# Fitting a nanobody to a YqcC-like domain

How does a binder grip a surface that mixes oily side chains, charged groups and exposed backbone? It has to cover the nonpolar patches while finding partners for the polar atoms it takes away from water. That is the problem at this site on a YqcC-like domain-containing protein from Gammaproteobacteria. All structures and binding effects here are computed, and only experiments could confirm them.

Target sequence: MNKTYKVAAVLMDIEAELRSIGCWDLQAPPPEALRSEQPFAVDTLTFSQWLQFIFIPRMQFLIDQKQPLPNASGIAPMAEESFRGMQLPIKGLITALQTVDALLGSQSS

Starting nanobody: EVQLVESGGGLVKPGGSLRLSCAASGFTISIYTMAWFRQAPGKEREFVSAILRYGGTDYARSVKGRFTISRDNAKNSLYLQMNSLRAEDTAVYYCAALNDPIGYRDEGDYDYWGQGTLVTVSS

Numbering is sequential along each chain, without an antibody scheme. The nanobody starts with CDR1 against target P39, CDR2 near target F40, G74, M78 and E81, and CDR3 running along target residues 70 to 75. Each candidate is made from the running best and compared with it.

## I to H at position 102

Can histidine stand in for this CDR3 isoleucine? Predicted binding is reduced. Isoleucine nestles among target F55, R58, P70, S73 and I75, whereas the candidate cannot be placed reliably. A polar ring probably suits this largely nonpolar patch poorly.

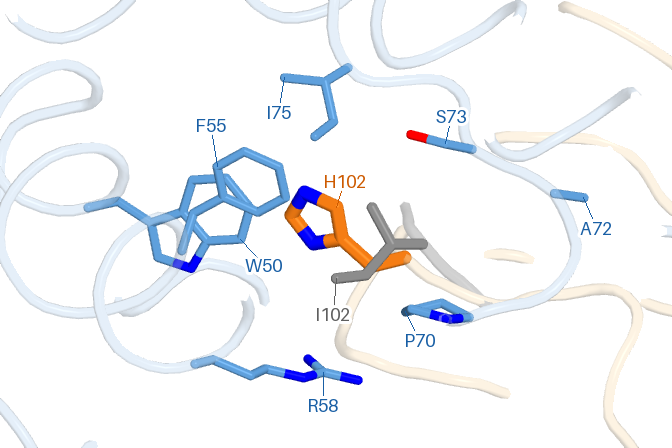
I (gray) to H (orange) at position 102, overlaid on the earlier pose, with target residues including F55, P70 and I75 in blue. Here and below, any dashes link polar atoms that lie close in one sampled model; a bond that most other predictions lack is treated as absent in the text.

## Y to L at position 32

What happens when leucine replaces this CDR1 tyrosine? The substitution reduces predicted binding and leaves the pose uncertain. Tyrosine rests on target P39, and its flat face may cover proline better than a branched chain can.

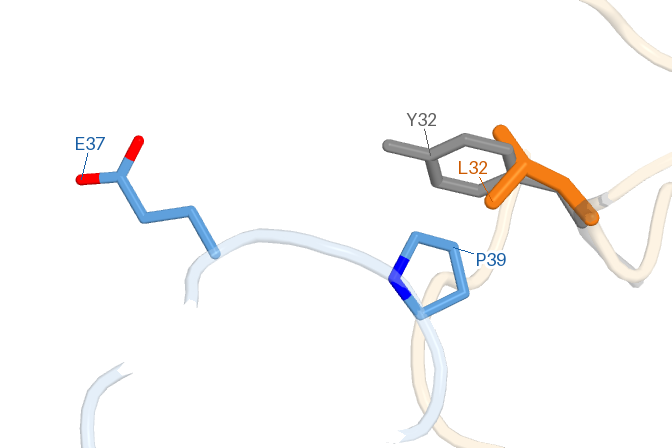
Y to L at position 32, overlaid on the earlier pose beside target E37 and P39.

## D to Y at position 100

How does an aromatic ring compare with an acid here? Predicted binding falls. Aspartate forms a salt bridge with target R58, which neutral tyrosine cannot reproduce. That is a likely cause, although the candidate has no dependable pose to inspect.

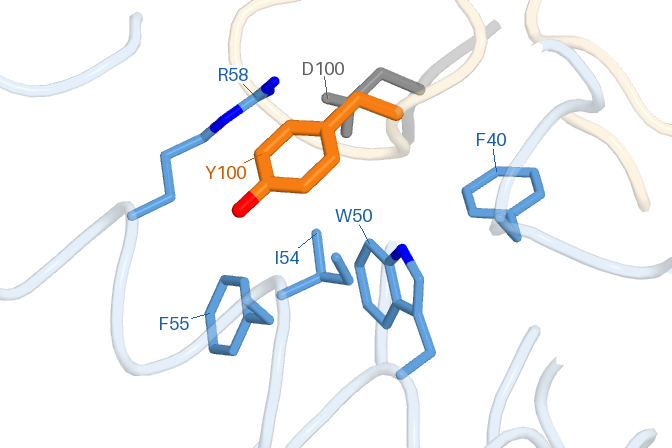
D to Y at position 100, with target F40, W50 and R58.

## N to E at position 99

Does a negative charge suit the neighboring position? It reduces predicted binding. Asparagine lies against target P39, while glutamate's placement is unresolved. Repulsion from nearby target E37 is one possible explanation.

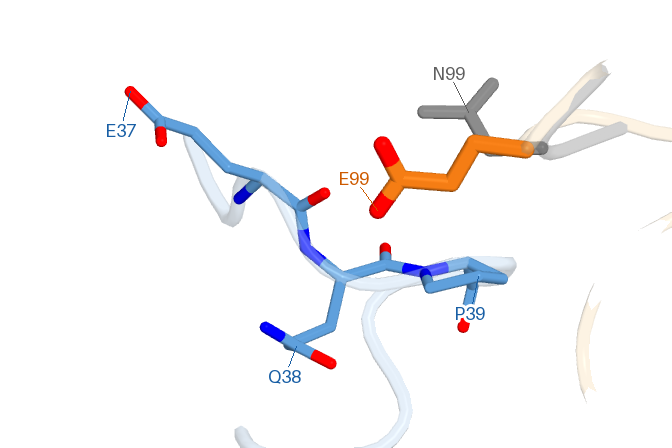
N to E at position 99, overlaid on the earlier pose near target E37, Q38 and P39.

## G to S at position 56 and D to A at position 109

What comes of adding serine in CDR2 and alanine in CDR3 together? Predicted binding is improved, and this candidate becomes the running best. Neither position holds a lasting target contact before or after.

Elsewhere, binder P101 shifts its packing from target W50 to G74, binder I102 gains target W50 and loses S73, and binder R53 leaves target F40. These shifts do not clearly explain the gain, and neither substitution can be credited alone.

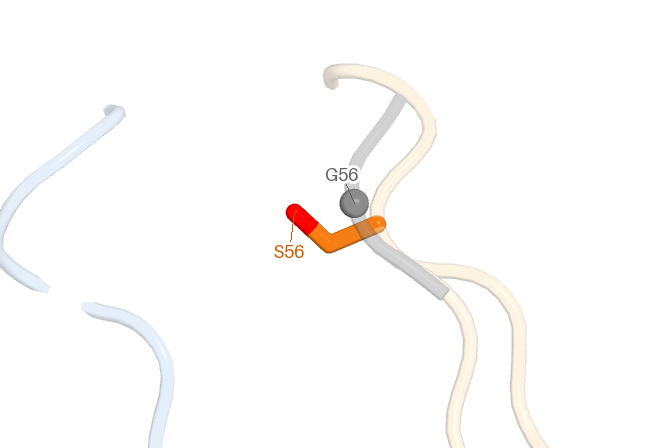
G to S at position 56, with no target residue close enough to draw.

## R to P at position 105

Can CDR3 take a proline here? Predicted binding drops sharply, and no reliable pose emerges. Arginine touches target N71 and A72 and forms a backbone hydrogen bond with N71. Proline lacks an amide hydrogen and restricts the chain, so it may disrupt that pairing.

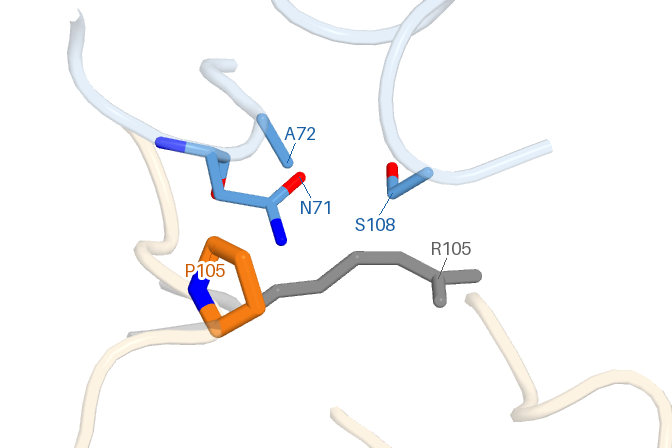
R to P at position 105, overlaid on the earlier pose beside target N71 and A72.

## Y to L at position 32 and G to A at position 103

What if the CDR1 leucine comes with an extra methyl group in CDR3? Together they greatly reduce predicted binding. In the running best, binder Y32 meets target P39 and binder G103 bonds backbone to backbone with target A72; the candidate's arrangement is uncertain. Alanine may crowd that pairing, but its share of the loss is not isolated.

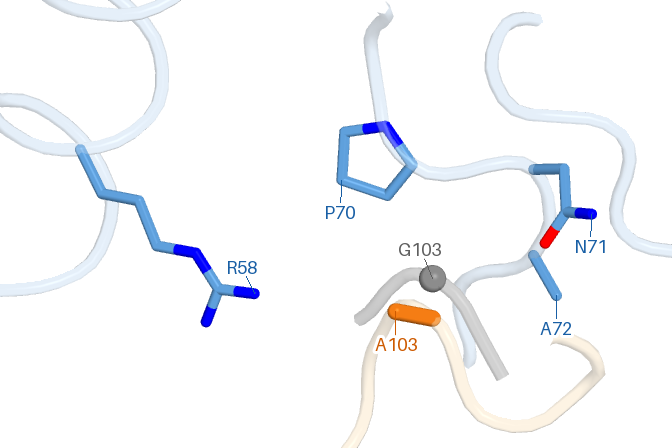
G to A at position 103, with target R58, P70, N71 and A72.

## I to V at position 102

How does trimming this side chain by one carbon fare? It improves predicted binding, and valine is carried forward. Like isoleucine, it touches target F55, P70 and I75, but it trades target W50 for S73, while binder P101 regains W50. A smaller side chain that stays nonpolar may let the loop settle more comfortably.

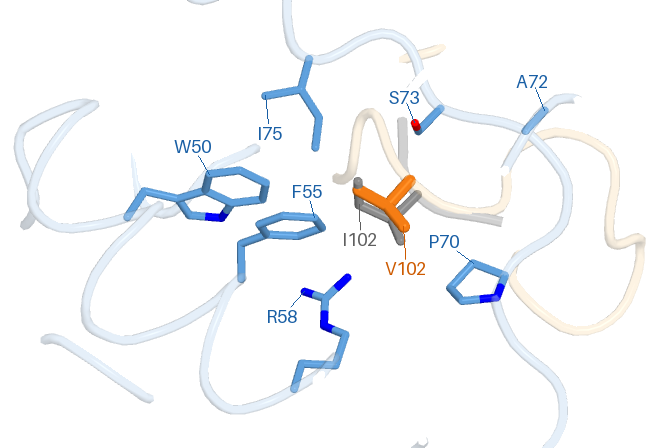
I to V at position 102, among target W50, F55, P70, S73 and I75.

## N to R at position 99

What does a long, positive side chain do here? Predicted binding is greatly improved, so arginine joins the running best. Where asparagine reaches only target P39, arginine lies along E37, Q38 and P39 and hydrogen-bonds to the backbone of E37. Its reach and hydrogen-bond donors probably suit this loop, consistent with the loss seen for glutamate.

Binder D100 also gains a bond to the backbone of target F40, and binder R53 and Y54 pick up target M78 and P77, respectively. In exchange, binder P101 loses target W50, and binder V102 loses target S73 and I75.

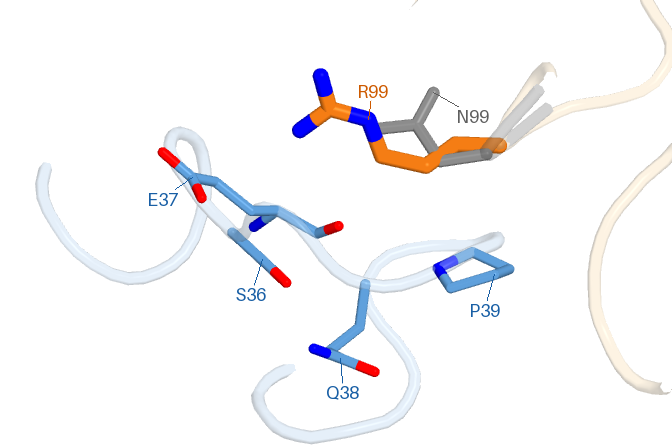
N to R at position 99, alongside target S36, E37, Q38 and P39.

## Y to L at position 32 and R to H at position 105

How does the CDR1 leucine fare alongside a CDR3 histidine? The pair reduces predicted binding. Leucine still touches target P39, and histidine keeps arginine's contacts while adding a hydrogen bond to target N71. However, binder L52 slips off target G74 and binder R99 off target P39. Those losses may outweigh the new bond, though neither can be assigned to one substitution.

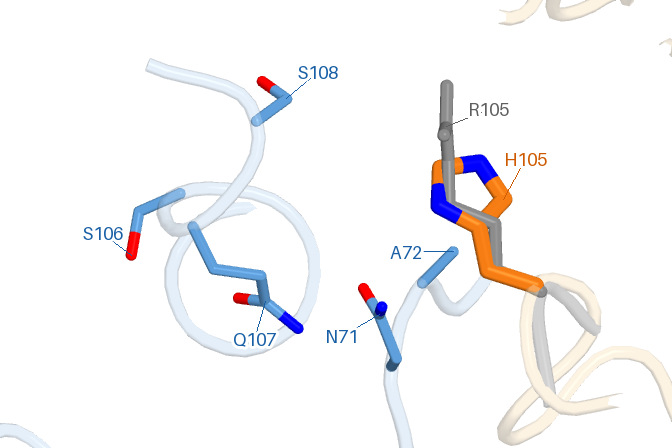
R to H at position 105, with target N71, A72 and Q107.

## L to H at position 52

Is histidine an option at this CDR2 position? Predicted binding is reduced. Leucine sits against target G74, while histidine finds no stable partner. Glycine leaves the target's backbone exposed, and leucine seems better shaped to cover it.

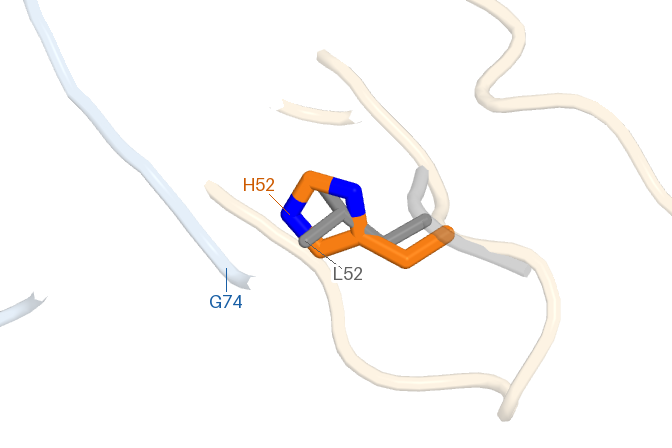
L to H at position 52, beside target G74.

## Y to I at position 104

Does this position need its aromatic ring? Predicted binding is essentially unchanged, and the running best keeps tyrosine. Both residues make backbone hydrogen bonds with target N71 and A72 and lean on A72 and S73. The main chain appears to matter more than the ring.

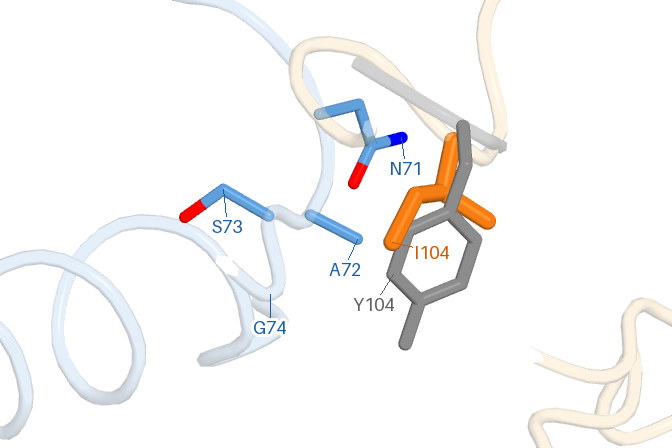
Y to I at position 104, along target N71, A72, S73 and G74.

## G to T at position 103

What follows when threonine replaces this glycine? Predicted binding is much reduced, with no trustworthy pose. Glycine's backbone bond to target A72 may require a close approach or a bend that a branched side chain prevents.

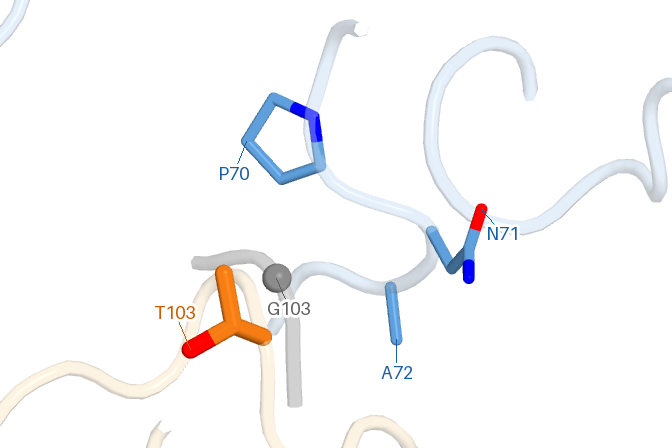
G to T at position 103, near target P70, N71 and A72.

## D to T at position 58

Does removing a negative charge from CDR2 matter? It reduces predicted binding. Neither aspartate nor threonine contacts the target consistently, so direct contacts offer no explanation. Binder L52 does lose target G74, which hints at an indirect effect on the loop.

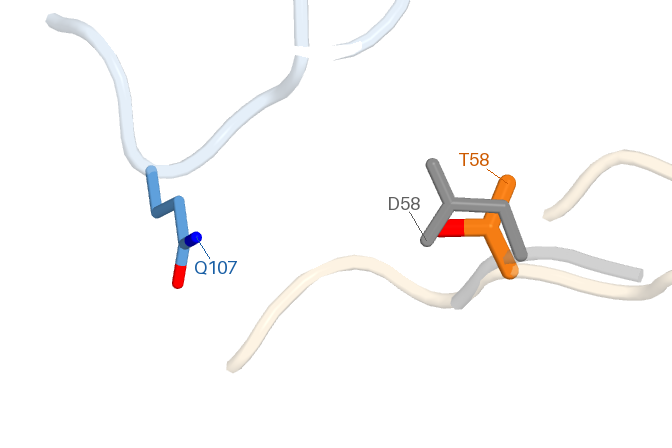
D to T at binder position 58, with target Q107.

## D to W at position 100

Can a large ring take over from this acid? Predicted binding falls steeply. In the running best, aspartate pairs with target R58, touches W50, and hydrogen-bonds to W50 and the backbone of F40. Tryptophan presses against target W50 and I54 but makes none of those polar links. Although binder R99 gains bonds to the backbone of target S36 and F40, they apparently cannot compensate.

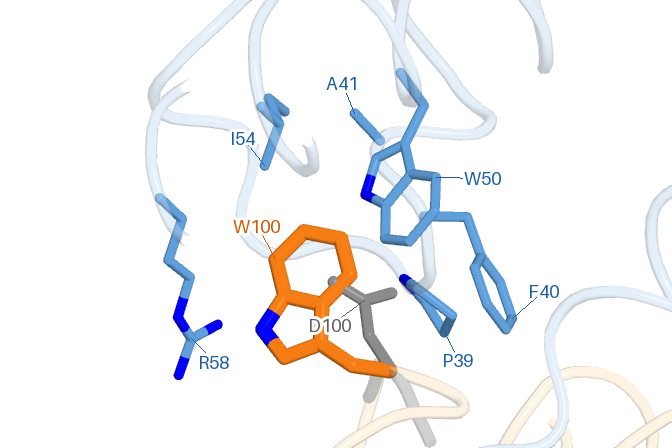
D to W at position 100, among target F40, W50, I54 and R58.

## L to Y at position 52

How does tyrosine compare with leucine here? It reduces predicted binding. Both touch target G74, and binder V102 even regains target I75, so the contacts leave the loss unexplained. Together with histidine, it suggests that rings fit this position less well.

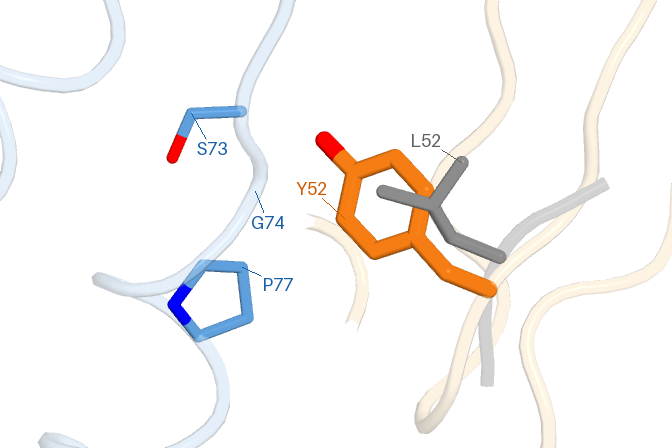
L to Y at position 52, near target S73, G74 and P77.

## G to V at position 103

Would nonpolar valine behave differently from threonine? Predicted binding is again greatly reduced. Glycine bonds to the backbone of target A72, but the valine candidate cannot be positioned with confidence. Since polar and nonpolar replacements both fare badly, bulk or backbone geometry is the likelier problem.

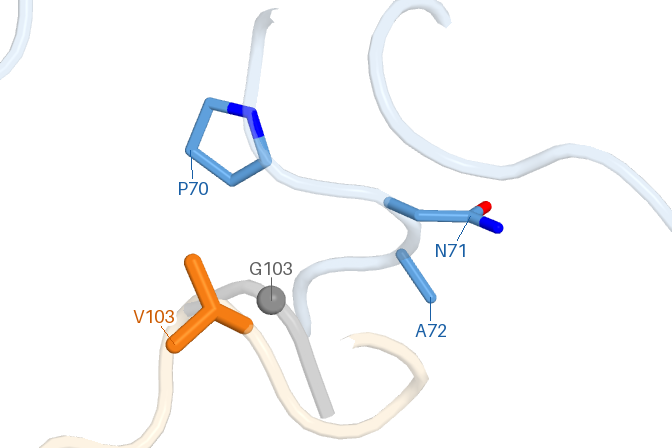
G to V at position 103, overlaid on the earlier pose beside target P70, N71 and A72.

## R to L at position 105

Can leucine do this arginine's job? The substitution reduces predicted binding. Leucine retains the backbone bond to target N71 and the packing against N71 and A72. Yet binder D100 loses its hydrogen bond to target W50, and binder Y104 its backbone bond to target A72. Arginine may help keep the wider loop aligned.

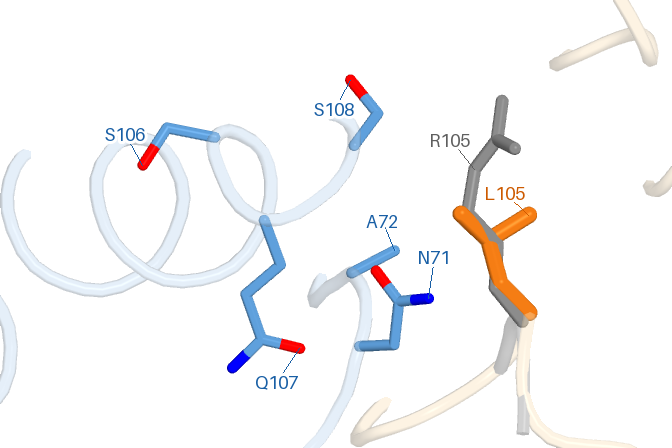
R to L at position 105, with target N71, A72 and Q107.

## What this target wants from a binder

The highest-ranked design carries G to S at position 56, N to R at position 99, I to V at position 102 and D to A at position 109. Its predicted binding is greatly improved over the start, and its interface is modelled with confidence.

Final sequence: EVQLVESGGGLVKPGGSLRLSCAASGFTISIYTMAWFRQAPGKEREFVSAILRYGSTDYARSVKGRFTISRDNAKNSLYLQMNSLRAEDTAVYYCAALRDPVGYRDEGAYDYWGQGTLVTVSS

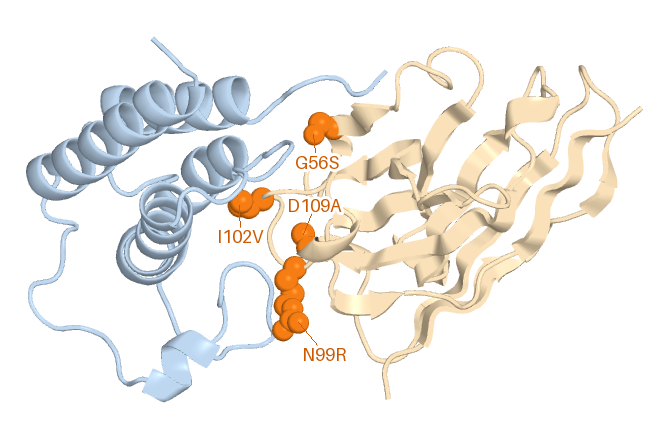
The whole final complex, with the target pale blue, the binder pale orange and the side chains that differ from the start as orange spheres.

The predictions favor an interface carried mainly by CDR3. They prefer a long, positive arginine at 99 along target E37 to P39, a compact acid at 100 for target R58, W50 and F40, and a small nonpolar valine at 102 against target F55 and P70. Binder residues 103 to 106 follow the backbone of target N71 and A72, with glycine preferred at 103, tyrosine or isoleucine accepted at 104, and arginine preferred at 105.

Around this core, they favor tyrosine at 32 over target P39 and leucine at 52 over target G74. Away from direct contact, they favor keeping binder D58 and taking S56 and A109 as a pair. Binder I31, R53, Y54, P101 and D106 also touch the target, but alternatives there are untested.

The changes to avoid, by these predictions, are side chains at 103, proline at 105, aromatic replacements at 100, an acid at 99, histidine at 102 and rings at 52.